Interviewer: The target is [ribosomal protein bS18]-alanine N-acetyltransferase, from Actinomycetes.

Target sequence: MTVRLEPLRDEDLPRCAELEKALFPGEDPWSVRAFQFELENGNHYVGAHVEPDGLVGYAGIAMLGSPGHYEGEIHTIGVDPGHQGKGIGKALLRDLLDHADKAHAPVFLEVRTDNVPAIRLYETHGFEQIGLRRRYYQPSGADAYTMARPGRTSE

Starting minibinder sequence: MDVLEAARRVARRYRAVGVELVNADDDDDQYTFRFEFDDGEVRYVNFRRADDDHYYYRFPARL

Predicted complex (target, then binder):
């Protein structure tokens, strides 16, 4: 199976919202409106495509601050449940980190405290747990860990 | 700028019809607002201070 990563487009957003409903049933999944917010803010969004299924994953990162002093903030990584376990989430994560590394930016994220597979994936990509955000997710009231990856300046 | 003013500006930009503070973490200077839209959709938006005059805003992460 060959995965293509491409910039996320407005025509992709209804499919992203469908995947959100599959991934986060009853947990206020992101709507088309939320994805539109992200694109209009100029955040870096990519989609993962496979033949013949089409879009099966998406991810996004915001670059906050100013030139020379950017920080990356990962906002979402989602993969179609039927296509999980095939390295798509890892490919999406690497695309976001490559984007941040062009600016030598440290990267931050929040992740549910009970999402052990995701936490382990982030740890293998240089993230460390640095904090706990109680009741981060609304309306559910679920907690999140904050994780950070230091900026990468040179080899 | 106070965070309610920042939230109301974002709400106007995105044509929300209601905005209500629902969570505040004073230690981390983070705030969550509930935005309502005219079609009944609800979105939660997190705000954190960037500087004296600006806030960053985002939807809570989905990872």
């Amino acid at each position: 199976m060959t995965v293509r990563l491409e910039p996320l487009r407005d025509e992709d957003l209804p499919r992203c919202a469908e995947l959100e409903k599959a991934l986060f049933p009853g947990e206020d999944p992101w709507s088309v409106r939320a994805f539109q917010f992200e694109l209009e803010n100029g955040n870096h969004y990519v989609g993962a495509h496979v033949e013949p299924d089409g879009l099966v994953g998406y991810a996004g990162i915001a670059m906050l601050g100013s030139p020379g002093h950017y920080e990356g903030e990962i906002h979402t990584i989602g993969v179609d449940p039927g296509h999980q376990g095939k390295g798509i989430g890892k490919a999406l994560l690497r695309d976001l980190l490559d984007h941040a590394d062009k600016a030598h930016a440290p990267v931050f994220l929040e992740v549910r405290t009970d999402n052990v597979p995701a936490i382990r994936l982030y740890e293998t990509h240089g993230f460390e747990q640095i904090g706990l955000r109680r009741r981060y997710y609304q309306p559910s009231g679920a907690d999140a860990y904050t994780m950070a990856r230091p900026g990468r300046t040179s080899e | 700028m106070d965070v309610l003013e920042a939230a109301r500006r974002v709400a106007r930009r995105y044509r929300a019809v209601g905005v209500e503070l629902v969570n505040a973490d004073d230690d981390d200077d983070q705030y969550t607002f509930r935005f309502e839209f005219d079609d009944g959709e609800v979105r939660y938006v997190n705000f954190r201070r960037a500087d004296d005059d600006h806030y960053y805003y985002r939807f809570p992460a989905r990872l």

Every structure here is a computed model, and every outcome is a prediction drawn from it rather than a measurement.

The first trial swaps E to D at position 41, in the binder's third strand. What happens?

Designer: The design is less likely to bind, by the model. Binder E41 hydrogen bonds to target S31 and lies against target R33, forming a salt bridge. Aspartate keeps the charge but is a carbon shorter, so it may pack less well, though the variant has no reliable pose to confirm that. E41 stays.

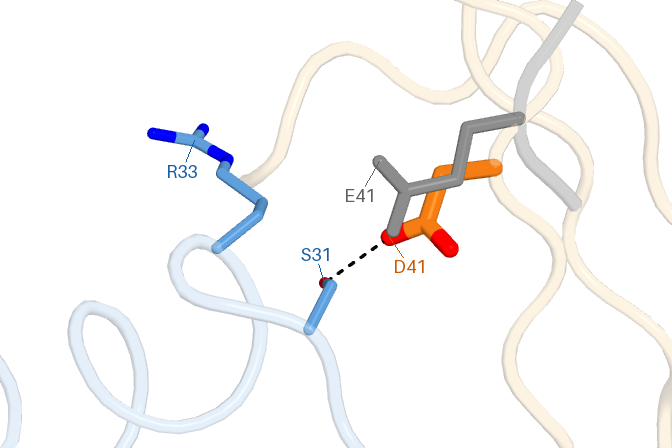
E to D at position 41, with the old side chain in gray, the new one in orange, and target S31 and R33 in blue. The close-ups each come from a single predicted structure, whose polar contacts are dashed; some don't hold up in repeat predictions, and the text doesn't count them.

Interviewer: What about T to L at position 32, in the second strand, with A to E at position 61, in the tail?

Designer: The model rates this pair less likely to bind than the start. Binder T32 rests on target Q138, while A61 touches target E110 and Y136. A glutamate might be repelled by E110, but the binder's placement is uncertain and the swaps cannot be separated.

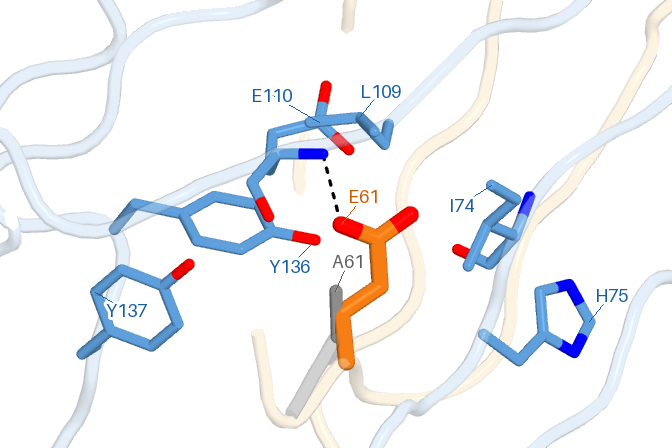
A to E at position 61, with target H75, E110 and Y136.

Interviewer: Next come Y to L at position 56, R to H at 62 and L to W at 63.

Designer: Binding is predicted to be less likely. In the starting binder, fourth-strand Y56 leans on target L64, R62 lies along target E20, F24 and W30, and L63 nestles among target I74, I77, L109 and V111. Tryptophan could overfill that hydrophobic pocket, but without a dependable pose, any of these swaps could be responsible.

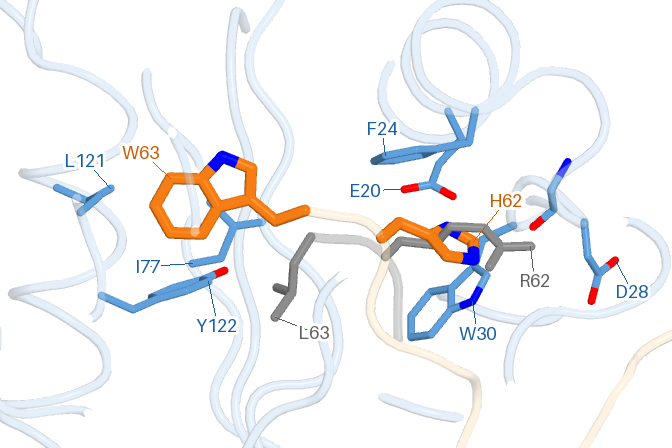
R to H at position 62 and L to W at 63, with target E20, F24, W30, I77 and Y122.

Interviewer: And P to L at position 60, where the tail begins?

Designer: This one is more likely to bind, by the model, and becomes the best design so far. Leucine keeps proline's backbone hydrogen bond to target W30 and its contact with target Y136 and Y137, and also reaches Q138. The longer nonpolar side chain plausibly covers that loop better. The gain comes despite losses elsewhere, including binder Y57's hydrogen bond to target N41.

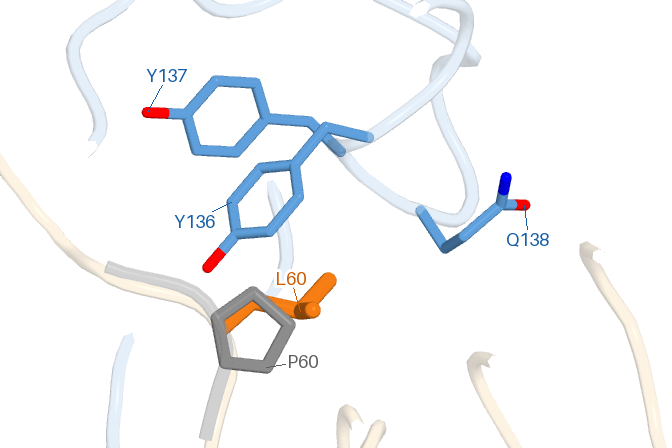
P to L at position 60, with target Y136, Y137 and Q138.

Interviewer: With L60 in place, how do F to Y at position 37 and L to I at 63 fare?

Designer: The prediction is that they make binding far less likely. Binder F37, in the second strand, lies against target R33, and L63 fills the pocket. Tyrosine adds a hydroxyl and isoleucine branches nearer the backbone. Either might spoil a close fit, but the model cannot place this variant reliably.

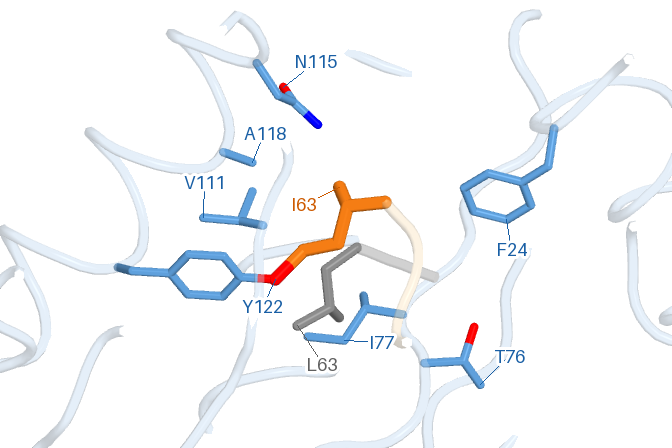
L to I at position 63, with target T76, I77, V111 and N115.

Interviewer: Suppose we take F to I at position 37, R to V at 58 and A to M at 61.

Designer: That design is much less likely to bind, by the model, and its pose is unsettled. Valine cannot make the salt bridges that join binder R58, in the fourth strand, to target E73 and E110. The aromatic ring against target R33 also goes, and methionine adds bulk near target Y136. Which matters most is unclear.

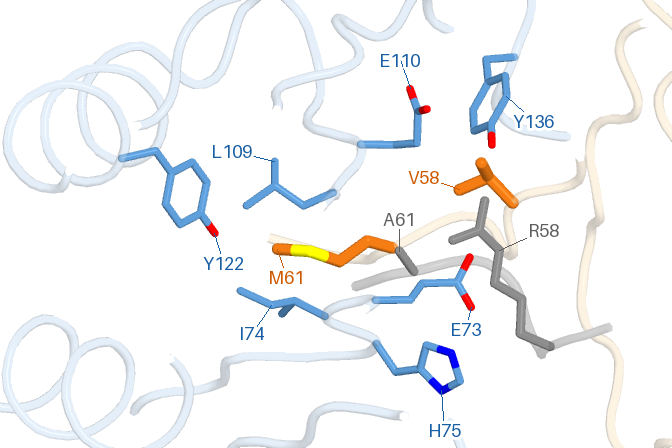
A to M at position 61 and R to V at 58, with target E73, H75, E110 and Y136.

Interviewer: What of N to E at position 23, R to H at 58 and L to I at 63?

Designer: Far less likely to bind, says the model, with no trustworthy pose. Binder N23, in the first strand, only grazes target R134, R135 and Q138, whereas R58 and L63 are closely engaged. Isoleucine at 63 recurs in a large setback, which casts suspicion on it without isolating it.

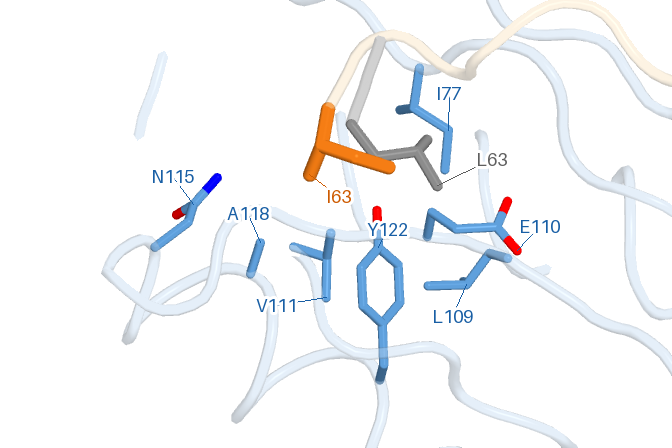
L to I at position 63, with target I77, L109, V111 and Y122.

Interviewer: Another trial combines Y to M at position 44, Y to M at 57 and L to A at 63.

Designer: The modelled chance of binding falls sharply. Binder Y44, in the third strand, covers target D28, Q138 and P139, and Y57, in the fourth, touches target F37. Removing both rings and most of the pocket leucine probably sacrifices buried surface, although the new contacts cannot be read with confidence.

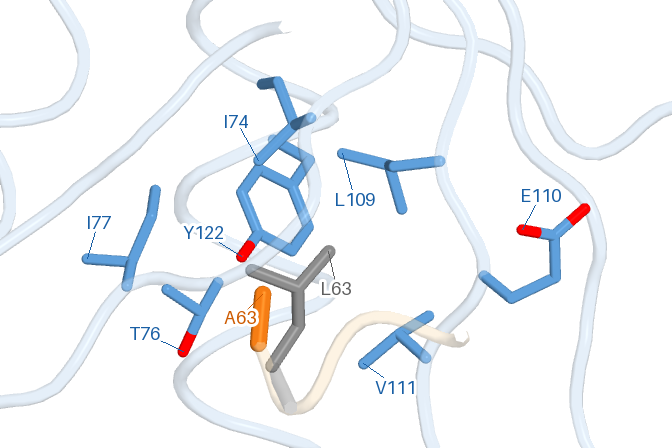
L to A at position 63, with target I74, I77, L109 and V111.

Interviewer: What does A to E at position 61 do alone?

Designer: It leaves the design far less likely to bind, by the model. Alanine sits against target Y136 and hydrogen bonds to it through the backbone. No convincing pose emerges for glutamate, so I can only infer that a longer, negative side chain suits the neighbourhood of target E110 poorly.

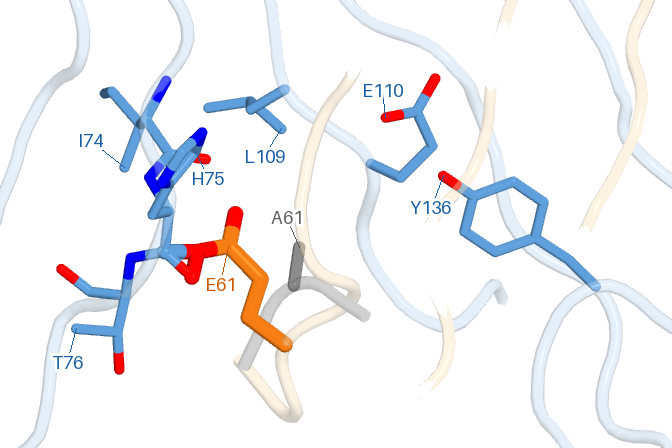
A to E at position 61, with target H75, L109, E110 and Y136.

Interviewer: How about N to H at position 23 with F to P at 59?

Designer: The model finds this more likely to bind, and both swaps join L60 in the best design so far. Where asparagine hardly made contact, H23 hydrogen bonds to the backbone of target R134 and rests against R135 and Q138. In the fourth strand, binder F59 touches target W30, A34 and F37, while its replacement meets W30 and E38. Histidine may secure the target loop and proline may stiffen the approach to the tail, but neither earns sole credit.

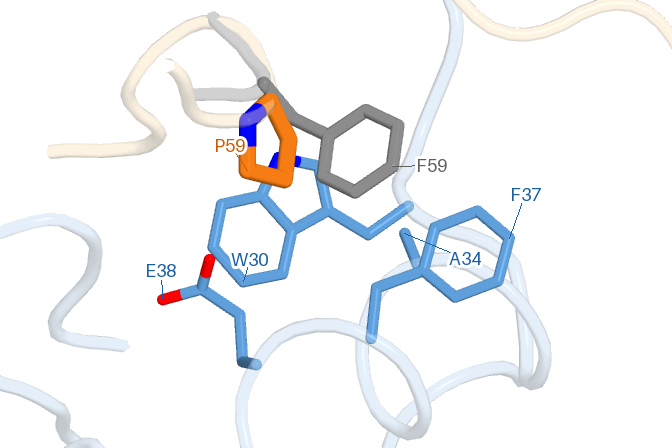
F to P at position 59, with target W30, A34, F37 and E38.

Interviewer: From there, what follows from E to D at position 41 and L to F at 63?

Designer: Binding becomes less likely in the prediction. Binder D41 retains the hydrogen bond to target S31 and the salt bridge to R33, but loses the packing against R33. Of leucine's pocket contacts, F63 keeps only target I77, suggesting that the rigid ring fits poorly. Both swaps may contribute.

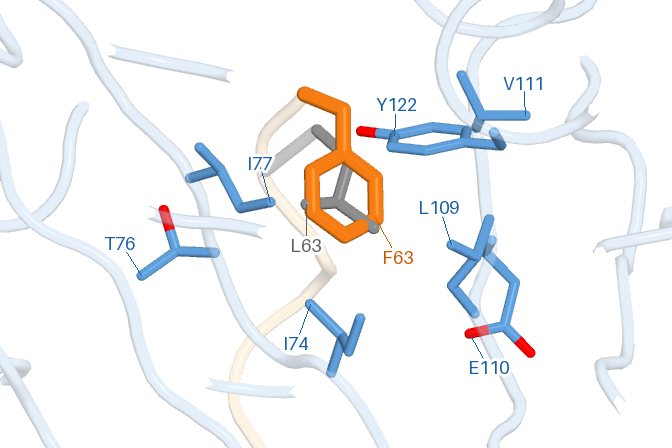
L to F at position 63, with target I74, I77, L109, V111 and Y122.

Interviewer: And N to F at position 46, in the third strand, with R to Q at 62?

Designer: It is about as likely to bind, by the model, so neither swap is kept. F46 settles against target Y136, which asparagine only brushes. Q62 reproduces arginine's contacts, lying along target E20, F24 and W30 and hydrogen bonding to the backbone of target E27 and D28. That suggests position 62 does not need a positive charge.

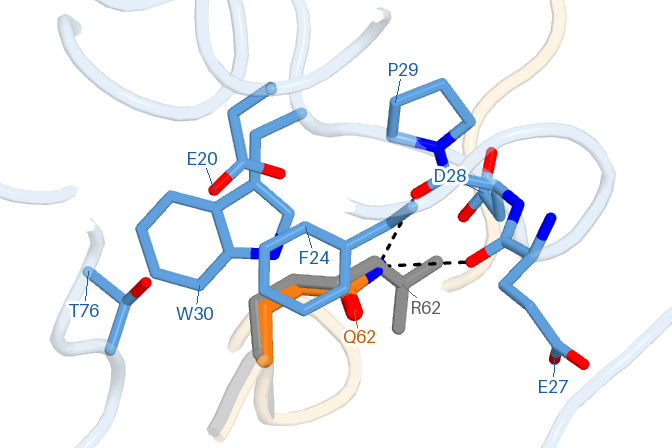
R to Q at position 62, with target E20, F24, E27, D28 and W30.

Interviewer: What happens with Y to L at position 57?

Designer: The model judges it much less likely to bind. In the best design so far, binder Y57 again hydrogen bonds to target N41. Leucine makes no lasting contact, and binder Y14 loses its own bond to N41. The contacts do not fully explain the drop, since Y57's bond also disappears in the favorable swap at position 60. Perhaps the ring helps position its neighbours.

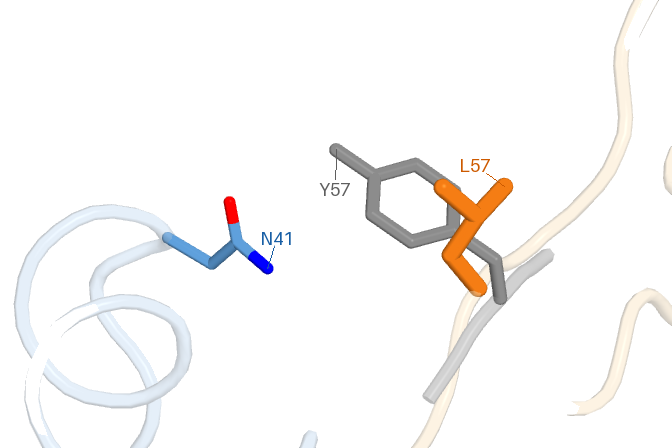
Y to L at position 57, with target N41.

Interviewer: Now consider R to S at position 58, A to P at 61 and R to Q at 62.

Designer: Together they are more likely to bind, by the model, and all are carried forward. S58 gives up the salt bridges to target E73 and E110 and only skims E38 and H75. P61 rests on target H75 instead of Y136. Q62 keeps its contacts with target F24, W30, E27 and D28, but loses E20 and I77. Elsewhere, binder Q30 now meets target Y136, and binder D29 replaces binder D28 in pairing with target R133. Proline may hold the tail in a useful shape, though this trial cannot single it out.

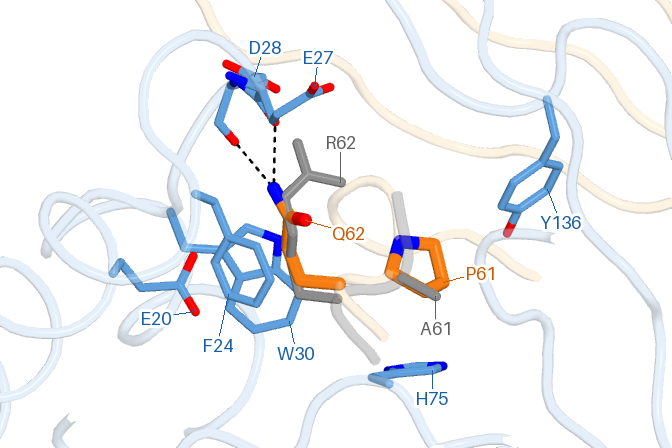
R to Q at position 62 and A to P at 61, with target F24, W30, H75 and Y136.

Interviewer: What about Q to T at position 30, in the second strand?

Designer: That is predicted to be less likely to bind, so Q30 stays. Glutamine lies against target Y136, which the shorter, branched threonine scarcely reaches. Binder P59 also loses contact with target F37, and L63 loses a backbone hydrogen bond to target Y137. Side-chain length seems to matter here.

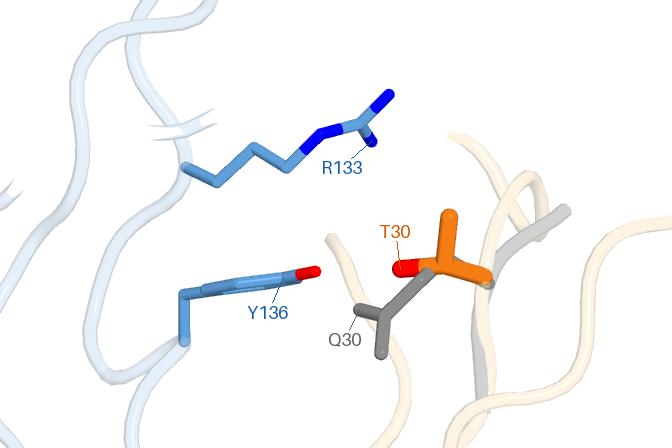
Q to T at position 30, with target R133 and Y136.

Interviewer: And R to E at position 9, in the helix, with D to R at 28, in a loop?

Designer: The modelled likelihood of binding is essentially unchanged, and the swaps are not adopted. Position 9 makes no consistent target contact either way, nor does binder D28. The new R28 touches target R133 but brings like charges together, while binder D29's salt bridge and H23's hydrogen bond disappear. Added packing may offset those losses.

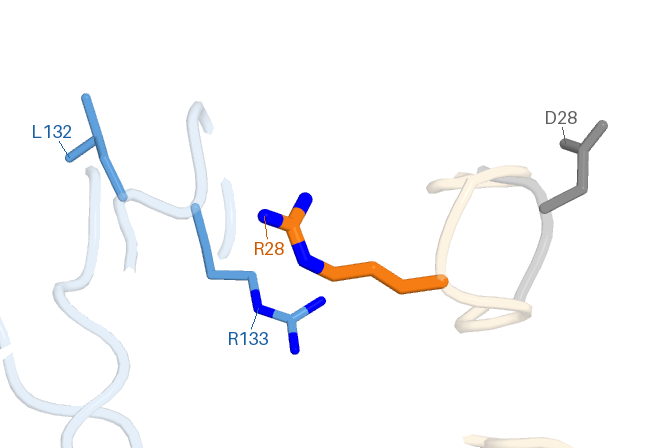
D to R at position 28, with the old binder laid onto the new pose beside target L132 and R133.

Interviewer: Which design comes out best overall?

Designer: The one carrying H23, S58, P59, L60, P61 and Q62. By the model, it is far more likely to bind than the start, and its interface is confidently predicted.

Final sequence: MDVLEAARRVARRYRAVGVELVHADDDDDQYTFRFEFDDGEVRYVNFRRADDDHYYYSPLPQL

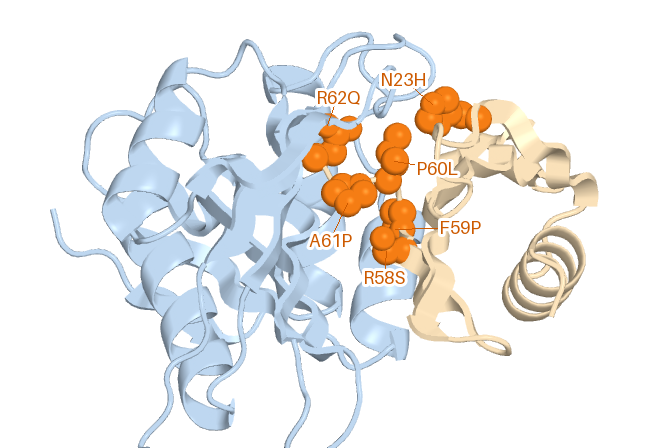
The whole final complex, with the target in pale blue, the binder in pale orange and side chains that differ from the start as orange spheres.

Interviewer: So what does this target want from a binder?

Designer: The predictions favor a closely fitted tail. That means leucine at 60 against target Y136, Y137 and Q138, and a compact, uncharged residue at 61. Position 62 suits a long hydrogen-bond donor, glutamine or arginine, beside target F24 and W30. Leucine at 63 fills the hydrophobic pocket, and every trial replacing it fares worse, though always alongside other swaps.

Around the tail, they favor keeping glutamate at 41 against target R33, glutamine at 30 against target Y136, and tyrosine at 57. Binder Y14, F37, Y44 and Y56 supply further aromatic contact. Histidine at 23, serine at 58 and prolines at 59 and 61 are supported only in combination. The predictions argue most directly against glutamate at 61, leucine at 57, and shortening the side chains at 30 and 41.